# Reading a Protein Interface, One Substitution at a Time

The target is a carrier domain-containing protein from Bacteria. Carrier domains typically hold a growing product on a flexible arm while partner enzymes work on it. The binder is a minibinder of 82 residues, with strands followed by two long helices.

Target sequence: MNLYDEIAAILQDILDIEGRDITPESYLIRELGAESIDLIELAVALNGRFGVEINDDDIFLKTLRMDMKEAHQQGVEAATFLAVRFPYLGRERLRGIVADIPGGPTLKVRDIVAYLNWQIEKNRGA

Starting binder sequence: MITIEIEEERDSDGNKYYYIYVRTPKGRVFELYETKEKFKRSVEKYRERLKKAKESGGEDGLLAKRIAEFAEILYEVEKLLQ

The predicted pose of the binder on its target:
Amino acid sequence: MNLYDEIAAILQDILDIEGRDITPESYLIRELGAESIDLIELAVALNGRFGVEINDDDIFLKTLRMDMKEAHQQGVEAATFLAVRFPYLGRERLRGIVADIPGGPTLKVRDIVAYLNWQIEKNRGA
Amino acid sequence: MITIEIEEERDSDGNKYYYIYVRTPKGRVFELYETKEKFKRSVEKYRERLKKAKESGGEDGLLAKRIAEFAEILYEVEKLLQ
């Protein structure tokens, strides 16, 4: 099973939903109905399954709105500022996040996959 | 020191909800998208999930500790919303 399939299965279990309805583009909160308690359980499950340290603020984009305010205050382009905080996300995804914020929570399944790939690669290099 | 800031916002459909920002000495920030009703239901859900976590992994288990940490933040938020 690849990393995406494993993450989707964990999400299915935590959210009690069919895995076939999940795609990389699915919004965890906006579409799948994830709540903060579900995200806590996800982080613990990922830590246990893959043996990597999970930083909740990074993996779940918890500082996003505050980072956007800070970028504006410093006069820095938003996606450029966010790339420092979320280096595992590509610039195109970050620009999409910035444009998507007015619609509510922006976190997608693909963002979880990207973070986990990043953390797993870091542990291998250690 | 924990600092809690609450902002009231509306989504594109006009539904009101609260953004809650929590700063800790570690620089952590939490955002909650809850109505007051949804927030209260969330607090009850945390209580139930904490109980289940203690039953399965013990009172000092990782999951139980993580849920309990967030529950303390929710208690402080609840005081501010009263």
């Amino acid at each position: 099973m690849n990393l995406y399939d494993e993450i989707a299965a964990i999400l299915q279990d935590i959210l009690d939903i069919e895995g076939r309805d999940i795609t990389p583009e699915s919004y965890l909160i906006r579409e799948l109905g994830a709540e903060s308690i579900d995200l806590i359980e996800l982080a613990v499950a990922l830590n246990g399954r893959f043996g990597v340290e999970i930083n909740d603020d990074d993996i779940f984009l918890k500082t996003l709105r505050m980072d956007m305010k800070e970028a504006h205050q410093q006069g820095v382009e938003a996606a450029t500022f966010l790339a420092v905080r979320f280096p595992y996300l590509g610039r195109e995804r970050l620009r999409g996040i910035v444009a998507d914020i007015p619609g509510g929570p922006t976190l997608k399944v693909r963002d979880i996959v990207a973070y986990l790939n990043w953390q797993i690669e870091k542990n291998r290099g250690a | 020191m924990i600092t809690i800031e609450i902002e009231e916002e509306r989504d594109s459909d006009g539904n009101k909800y609260y953004y809650i920002y929590v700063r800790t000495p570690k620089g952590r920030v939490f955002e909650l998208y809850e109505t007051k009703e949804k927030f209260k239901r969330s607090v009850e859900k945390y209580r139930e999930r904490l109980k289940k976590a203690k039953e399965s992994g013990g009172e000092d288990g990782l999951l139980a500790k993580r849920i309990a940490e967030f529950a303390e933040i929710l208690y402080e938020v609840e005081k501010l919303l009263q």

No measured affinities support the binding outcomes below; like the structures, they were computed.

In the starting model, the binder used both its strands and its helices. On strand 2, binder Y19 lay against target R65 and Y21 against target M66. On strand 3, F30 met target K62 and Y33 met target P105. Helix 1 faced an acidic stretch of the target: K45 formed a salt bridge with E35, and R49 with D38 and E41, while Y46 sat over S36, I37 and I40. Helix 2 supplied the apolar residues L62, L63, I67 and F70, plus R66, which paired with target D56.

Each variant below was built on the best design so far and replaced it only if its predicted binding was higher.

## 1. Positions 31, 33 and 66

For the binder in complex with the target, the variant with E to H at position 31, Y to W at position 33 and R to Q at position 66 was predicted to be an affinity-reducing change, so the starting design stayed in place. Binder E31 had made only slight contact with target K62, Y33 had rested on P105, and R66 had held a salt bridge with D56. The variant gave no reliable model of the complex, so its new contacts are unknown. One possible reason is that neutral Q66 could not replace the charge pairing with D56.

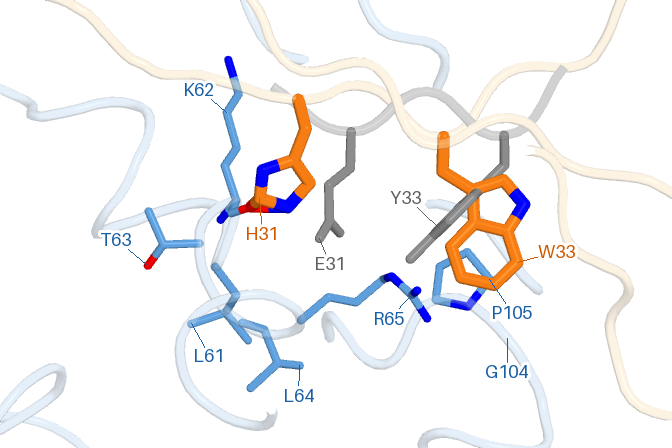
Substitutions E31H and Y33W near target residues K62, R65 and P105, with the old side chains gray, the new ones orange and the target's residues blue. Dashes in these pictures mark polar contacts in a single prediction; the text follows the consensus of the predictions, so the two can differ.

## 2. Positions 9, 19, 33 and 63

With E to N at position 9, Y to A at position 19, Y to S at position 33 and L to I at position 63 in place, predicted binding fell far, and the starting design was kept. Binder Y19 had covered target R65, Y33 had covered P105, and L63 had sat against E41 and V44; E9 had only grazed R65. No dependable pose came back. The loss of two aromatic rings at once, at positions 19 and 33, may have removed too much contact surface.

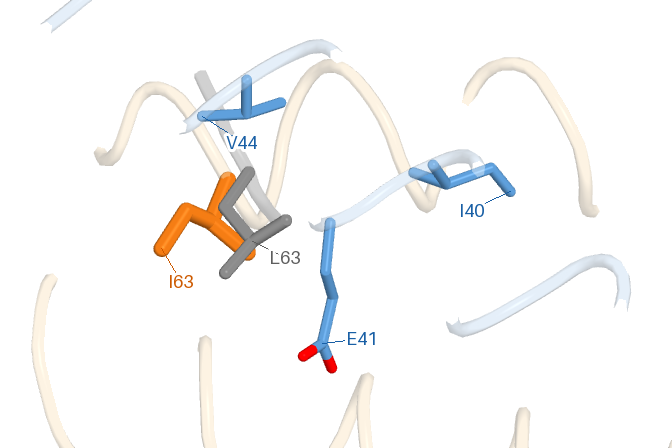
Substitution L63I beside target residues I40, E41 and V44, with the variant laid onto the earlier design's pose.

## 3. Positions 29, 34, 45 and 74

For V to K at position 29, E to Y at position 34, K to R at position 45 and L to M at position 74, predicted binding to the target was far higher, and this variant became the best design so far. Binder K29 now lay along target M66, and Y34, where E34 had no steady contact, hydrogen-bonded to S36. R45 kept the salt bridge with E35 and added one with D38, while R49 lost its own link to D38. M74 made only slight contact with S36. Arginine preserves lysine's positive charge, which suits this acidic patch, but the four substitutions came together and none can be credited alone.

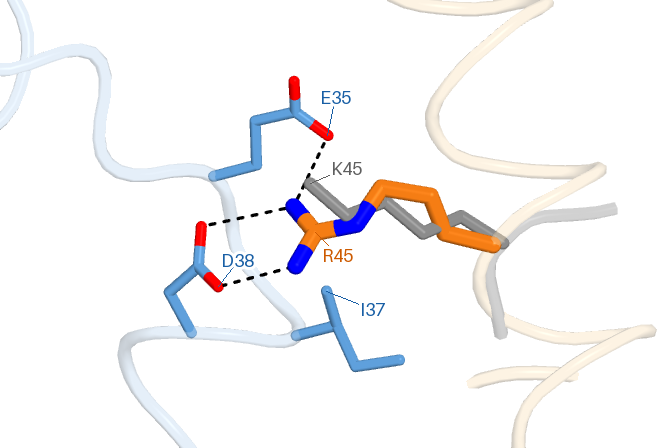
Substitution K45R facing target residues E35, I37 and D38.

## 4. Positions 21, 31 and 66

For the binder in complex with the target, the variant with Y to W at position 21, E to D at position 31 and R to V at position 66 was predicted to be a strongly affinity-reducing change, and the best design so far was unchanged. Binder Y21 had hydrogen-bonded to target R65 and rested on M66. E31 had paired backbone to backbone with K62, and its side chain had hydrogen-bonded to the backbone of L64 and R65. R66 had bridged to D56. The variant yielded no trustworthy pose. Uncharged V66 could not have kept that salt bridge, which may be part of the loss.

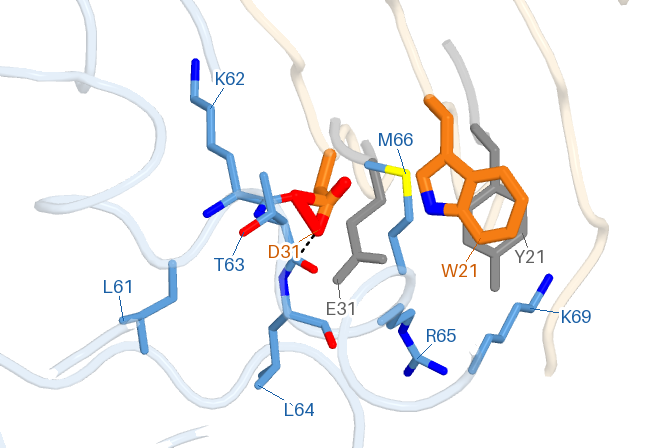
Substitutions E31D and Y21W near target residues K62, L64, R65 and M66.

## 5. Positions 21, 30 and 46

With Y to L at position 21, F to H at position 30 and Y to N at position 46 in place, predicted binding fell far, and the variant was set aside. Binder L21 still touched target M66 but lost the hydrogen bond to R65. H30 still touched K62. N46 kept I37 but lost the hydrogen bonds that Y46 had made to S36 and to the backbone of I37. Asparagine is smaller than tyrosine and has no aromatic ring, so it may fill this site poorly.

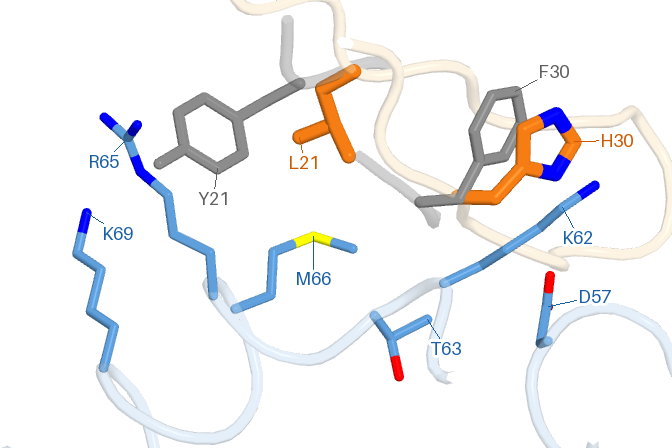
Substitutions F30H and Y21L near target residues K62, R65 and M66.

## 6. Positions 34, 35 and 53

For Y to E at position 34, T to Y at position 35 and A to L at position 53, predicted binding to the target was higher, and this variant became the best design so far. The first substitution returned position 34 to its starting residue. Binder E34 hydrogen-bonded to the side chain and backbone of target S36, despite sitting near the like-charged E35. Y35 now covered I29 and R30, where T35 had no steady contact; its larger aromatic surface may have helped. L53 touched nothing on the target. The salt bridges from binder E7 to R65 and K69 disappeared, so the predicted gain did not depend on them.

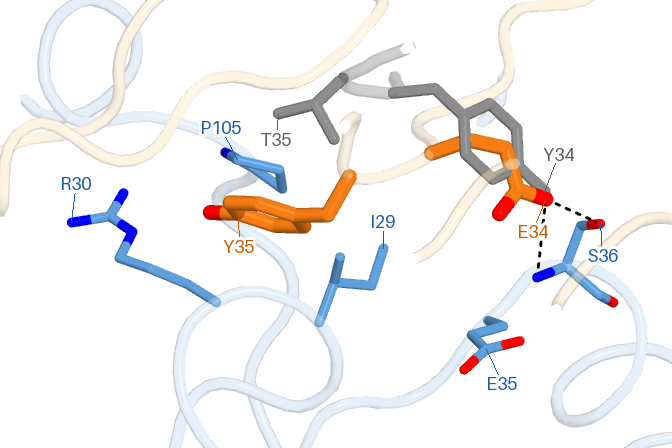
Substitutions Y34E and T35Y near target residues I29, R30, E35 and S36.

## 7. Positions 28, 31, 45 and 49

For the binder in complex with the target, the variant with R to K at position 28, E to D at position 31, R to E at position 45 and R to N at position 49 was predicted to be a strongly affinity-reducing change, and it was not carried forward. Binder K28 lost the salt bridge with target D57, and D31 kept its backbone pairing with K62 but not its side-chain hydrogen bonds. R45 had bridged to E35 and D38, and R49 to E41; E45 and N49 held no steady contact. Placing a negative charge at position 45, opposite acidic residues, probably worked against binding.

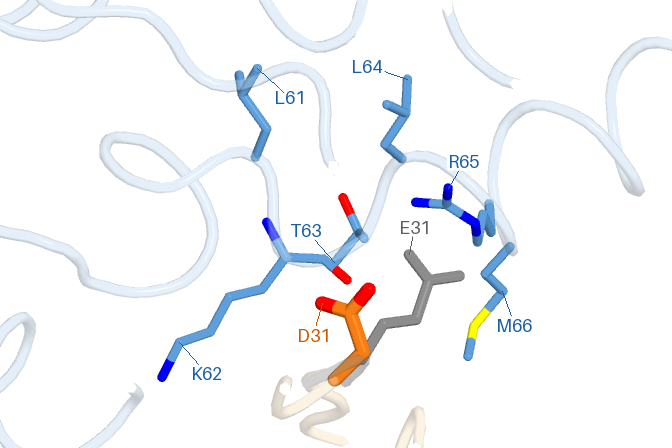
Substitution E31D near target residues K62, T63, L64, R65 and M66.

## 8. Positions 17, 31 and 49

With Y to D at position 17, E to M at position 31 and R to H at position 49 in place, predicted binding fell far, and the best design so far stood. Binder Y17 had rested on target G104 and P105; D17 touched neither. M31 kept the backbone pairing with K62 but lost the side-chain hydrogen bonds, and H49 kept I37 but lost the salt bridge with E41. The pose also shifted. Small, charged aspartate is a poor substitute for an aromatic ring over proline, which may explain part of the drop.

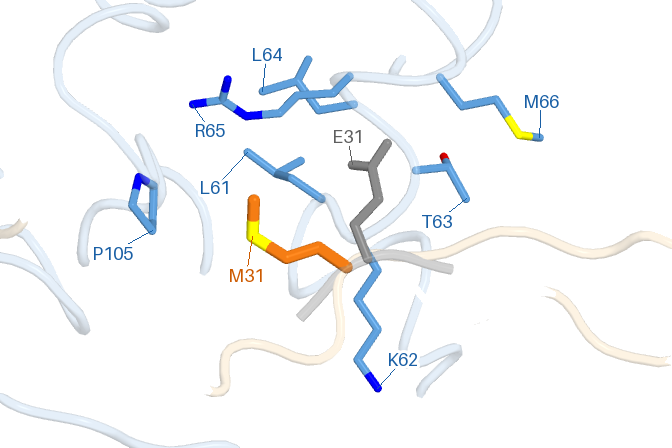
Substitution E31M near target residues K62, L64, R65 and M66.

## 9. Positions 12, 63 and 70

For S to K at position 12, L to M at position 63 and F to W at position 70, predicted binding to the target was about steady, so the best design so far was retained. Binder K12 kept its backbone pairing with target G103. M63 still lay against E41 and V44, and W70 still met I40 while also reaching K62. Positions 63 and 70 stayed large and largely apolar, which plausibly accounts for the small effect.

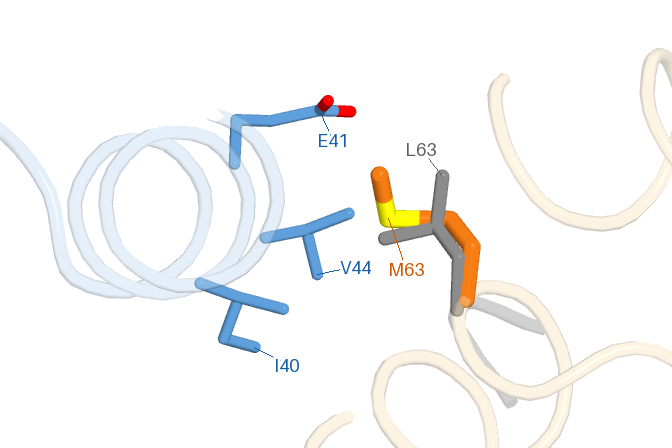
Substitution L63M beside target residues I40, E41 and V44.

## 10. Positions 33, 46 and 67

For the binder in complex with the target, the variant with Y to N at position 33, Y to R at position 46 and I to E at position 67 was predicted to be a strongly affinity-reducing change, and it was dropped. Binder Y33 had touched target I29 and P105, Y46 had hydrogen-bonded to S36 and the backbone of I37, and I67 had sat on I40. No reliable pose was obtained. A charged glutamate in place of I67, against apolar I40, is a likely contributor.

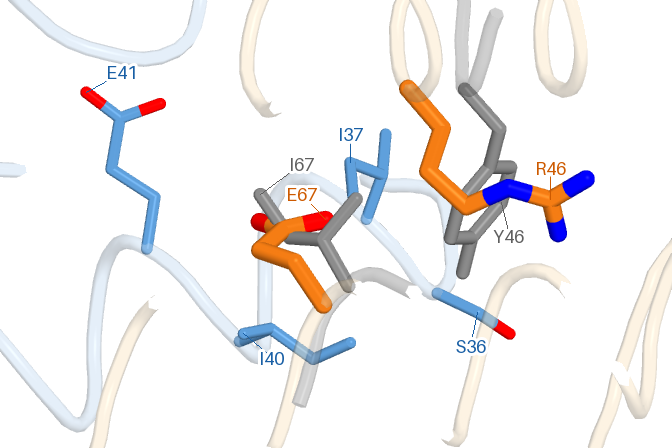
Substitutions Y46R and I67E near target residues S36, I37, I40 and E41.

## 11. Positions 30, 34, 35 and 45

With F to P at position 30, E to S at position 34, Y to D at position 35 and R to N at position 45 in place, predicted binding fell far, leaving the best design so far as it was. Binder F30 had covered target K62, E34 had hydrogen-bonded to S36, Y35 had covered I29 and R30, and R45 had bridged to E35 and D38. The model of the variant was too uncertain to read. Neutral N45 could not have maintained those salt bridges, which may have mattered.

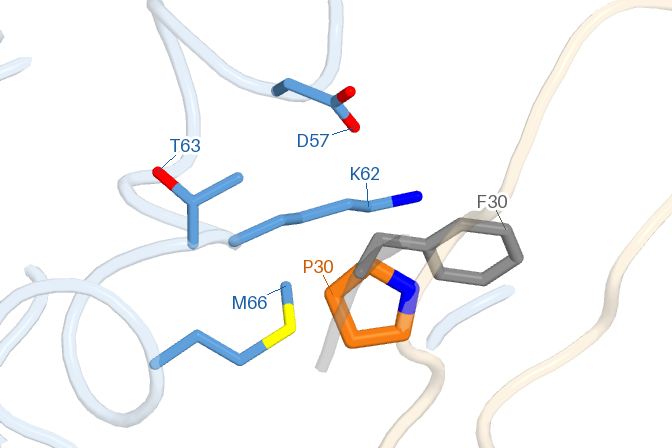
Substitution F30P near target residues D57, K62, T63 and M66.

## 12. Positions 9, 19, 34 and 42

For E to K at position 9, Y to R at position 19, E to D at position 34 and S to R at position 42, predicted binding to the target was far lower, and the variant was rejected. Binder E9 had bridged to target R65, Y19 had covered the same residue, and E34 had hydrogen-bonded to S36; their replacements held no steady contact. R42 exchanged a hydrogen bond to E35 for a salt bridge with D38, but in a different pose. Two new positive charges, K9 and R19, probably suited the surroundings of positively charged R65 badly.

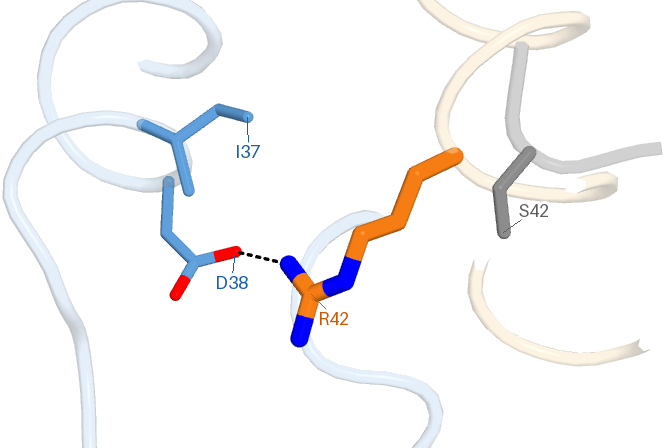
Substitution S42R near target residues I37 and D38, with the old binder laid onto the new pose.

## 13. Positions 21, 45, 46 and 66

For the binder in complex with the target, the variant with Y to L at position 21, R to K at position 45, Y to H at position 46 and R to K at position 66 was predicted to be an affinity-reducing change, and the best design so far remained. Binder L21 still met target M66, K45 kept its salt bridges with E35 and D38, and K66 kept the one with D56. H46 kept I37 but lost I40 and the hydrogen bonds to S36 and the I37 backbone. Because the charges were conserved, the smaller ring at position 46 is a reasonable suspect, though not an isolated one.

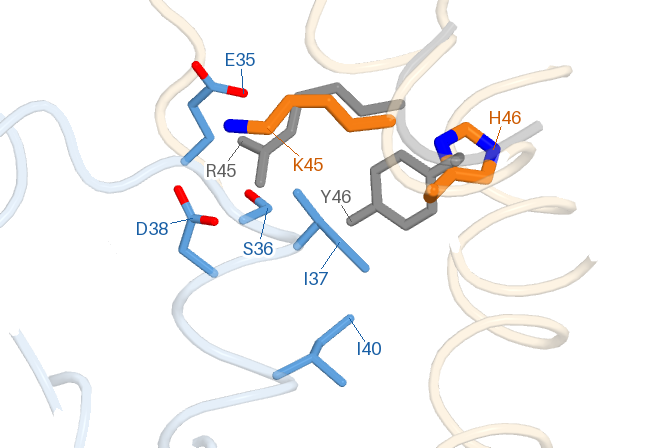
Substitutions R45K and Y46H near target residues E35, S36, I37, D38 and I40.

## 14. Positions 28, 30 and 31

With R to K at position 28, F to L at position 30 and E to W at position 31 in place, predicted binding fell far, and the best design so far was kept. Binder K28 lost the salt bridge with target D57, although neighboring K29 gained one. L30 still covered K62. W31 kept a hydrogen bond from its backbone to K62 but lost the side-chain hydrogen bonds of E31. The contacts do not show which substitution did the damage.

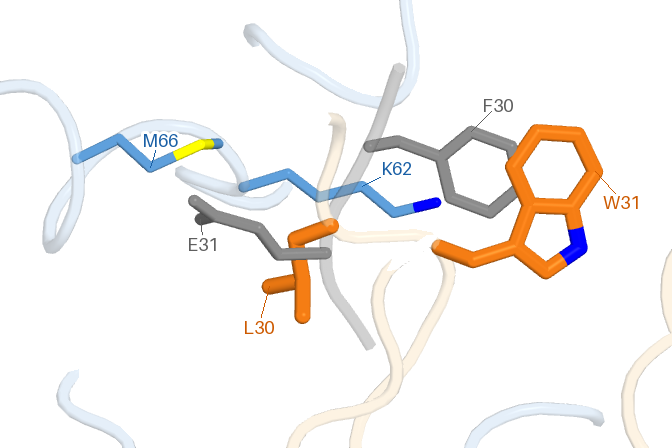
Substitutions E31W and F30L near target residues K62 and M66, with the old binder laid onto the new pose.

## 15. Positions 31, 32, 46 and 49

For E to R at position 31, L to Y at position 32, Y to R at position 46 and R to Q at position 49, predicted binding to the target was far lower, and the variant went no further. Binder R31 formed a new salt bridge with target D57, while R28 lost its own. Y32 now lay on S36. R46 and Q49 each kept I37, but the hydrogen bonds of Y46 and the salt bridge from R49 to E41 were gone, and the pose shifted. Neutral glutamine cannot pair with E41 as arginine did, a plausible part of the loss.

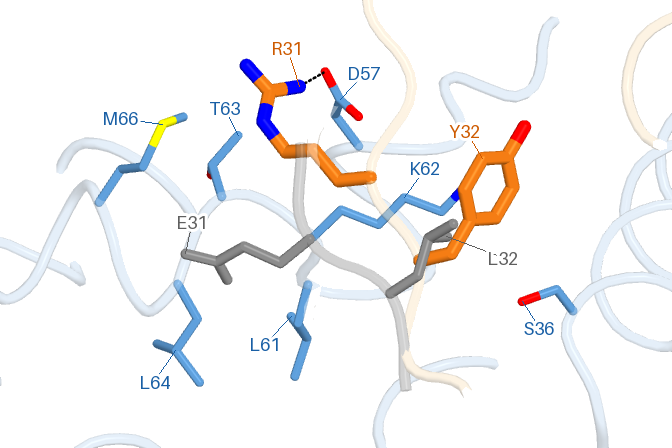
Substitutions E31R and L32Y near target residues S36, D57, K62 and T63.

## 16. Positions 19, 38, 42 and 46

For the binder in complex with the target, the variant with Y to I at position 19, K to A at position 38, S to V at position 42 and Y to H at position 46 was predicted to be a strongly affinity-reducing change, so it did not replace the best design so far. Binder I19 made only slight contact with target R65. A38 lost the salt bridge with E35 and the hydrogen bond to the backbone of G33, V42 lost its hydrogen bond to E35, and H46 again kept only I37. Replacing polar or charged partners of E35 with apolar side chains probably weakened this edge.

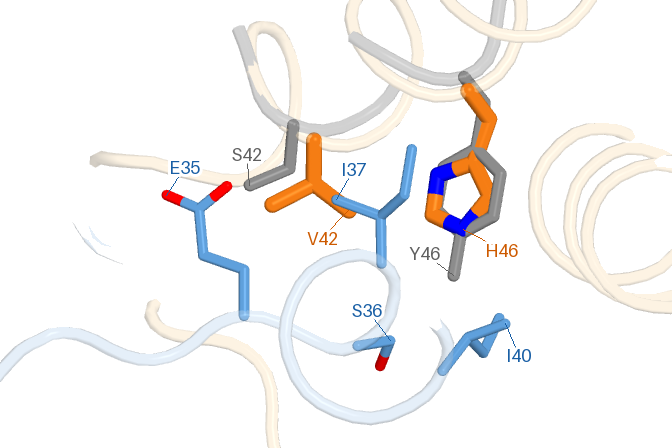
Substitutions Y46H and S42V near target residues E35, S36, I37 and I40.

## 17. Positions 31, 32 and 38

With E to G at position 31, L to Q at position 32 and K to R at position 38 in place, predicted binding stayed about level, and the best design so far was not replaced. Binder G31 lost the side-chain contacts of E31 but kept the backbone pairing with target K62. Q32 now rested on S36. R38 kept the salt bridge with E35, though not the hydrogen bond to the backbone of G33. Conserved positive charge at position 38 may have helped hold binding steady.

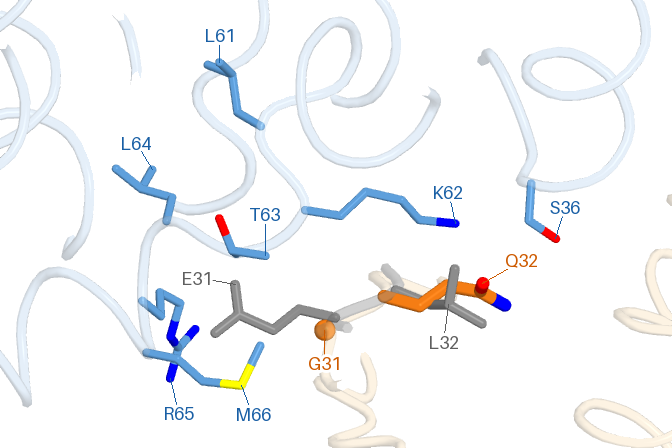
Substitutions E31G and L32Q near target residues S36, K62, L64, R65 and M66.

## The final design

The overall best was the variant from trial 6, with predicted binding far higher than the starting design's. It differed from the start by K29, Y35, R45, L53 and M74.

Final binder sequence: MITIEIEEERDSDGNKYYYIYVRTPKGRKFELYEYKEKFKRSVERYRERLKKLKESGGEDGLLAKRIAEFAEIMYEVEKLLQ

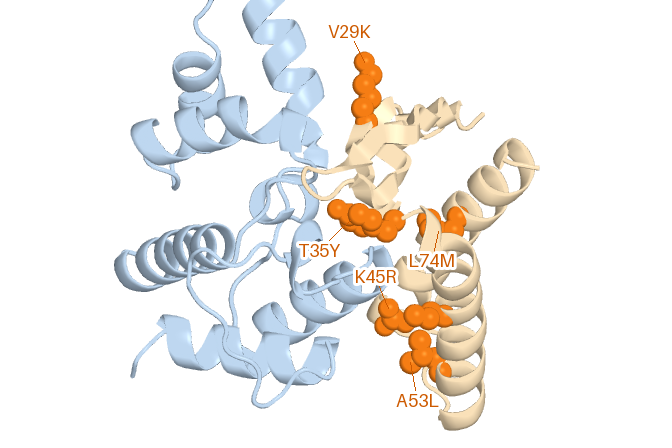
The whole final complex, with the target pale blue, the binder pale orange and the side chains that differ from the start shown as orange spheres.

## What this target wants from a binder

The predictions favor positive charge on helix 1, facing the target's acidic E35, D38 and E41. Lysine or arginine fits at position 38. At position 45 arginine looks preferable to lysine, though that comparison was never isolated. Arginine is the safest choice at 49, where N, H and Q all appeared in weaker variants. Position 46 favors tyrosine: N, R and H each lost its hydrogen bonds to the S36 region. A small polar serine suits position 42.

Helix 2 needs apolar bulk facing I40 and V44. Leucine or methionine serves at 63, phenylalanine or tryptophan at 70, and isoleucine at 67, where a charge is best avoided. Arginine at 66 pairs with D56.

On the strands, the predictions favor tyrosine at 17, 19, 21, 33 and 35 and phenylalanine at 30, covering the stretch from K62 to M66, the G104 and P105 loop, and I29 and R30. Glutamate at 9 suits R65, and glutamate at 34 suits S36. Position 31 is less settled: glycine was tolerated in one combination, while H, D, M, W and R all sat in weaker variants, so the glutamate side chain may not be essential.

Above all, avoid negative charge facing the acidic helix, extra positive charge near R65, and small or charged replacements for the aromatic residues. Most of these substitutions were tried in groups, so each lesson is a lead to test singly, not a settled rule.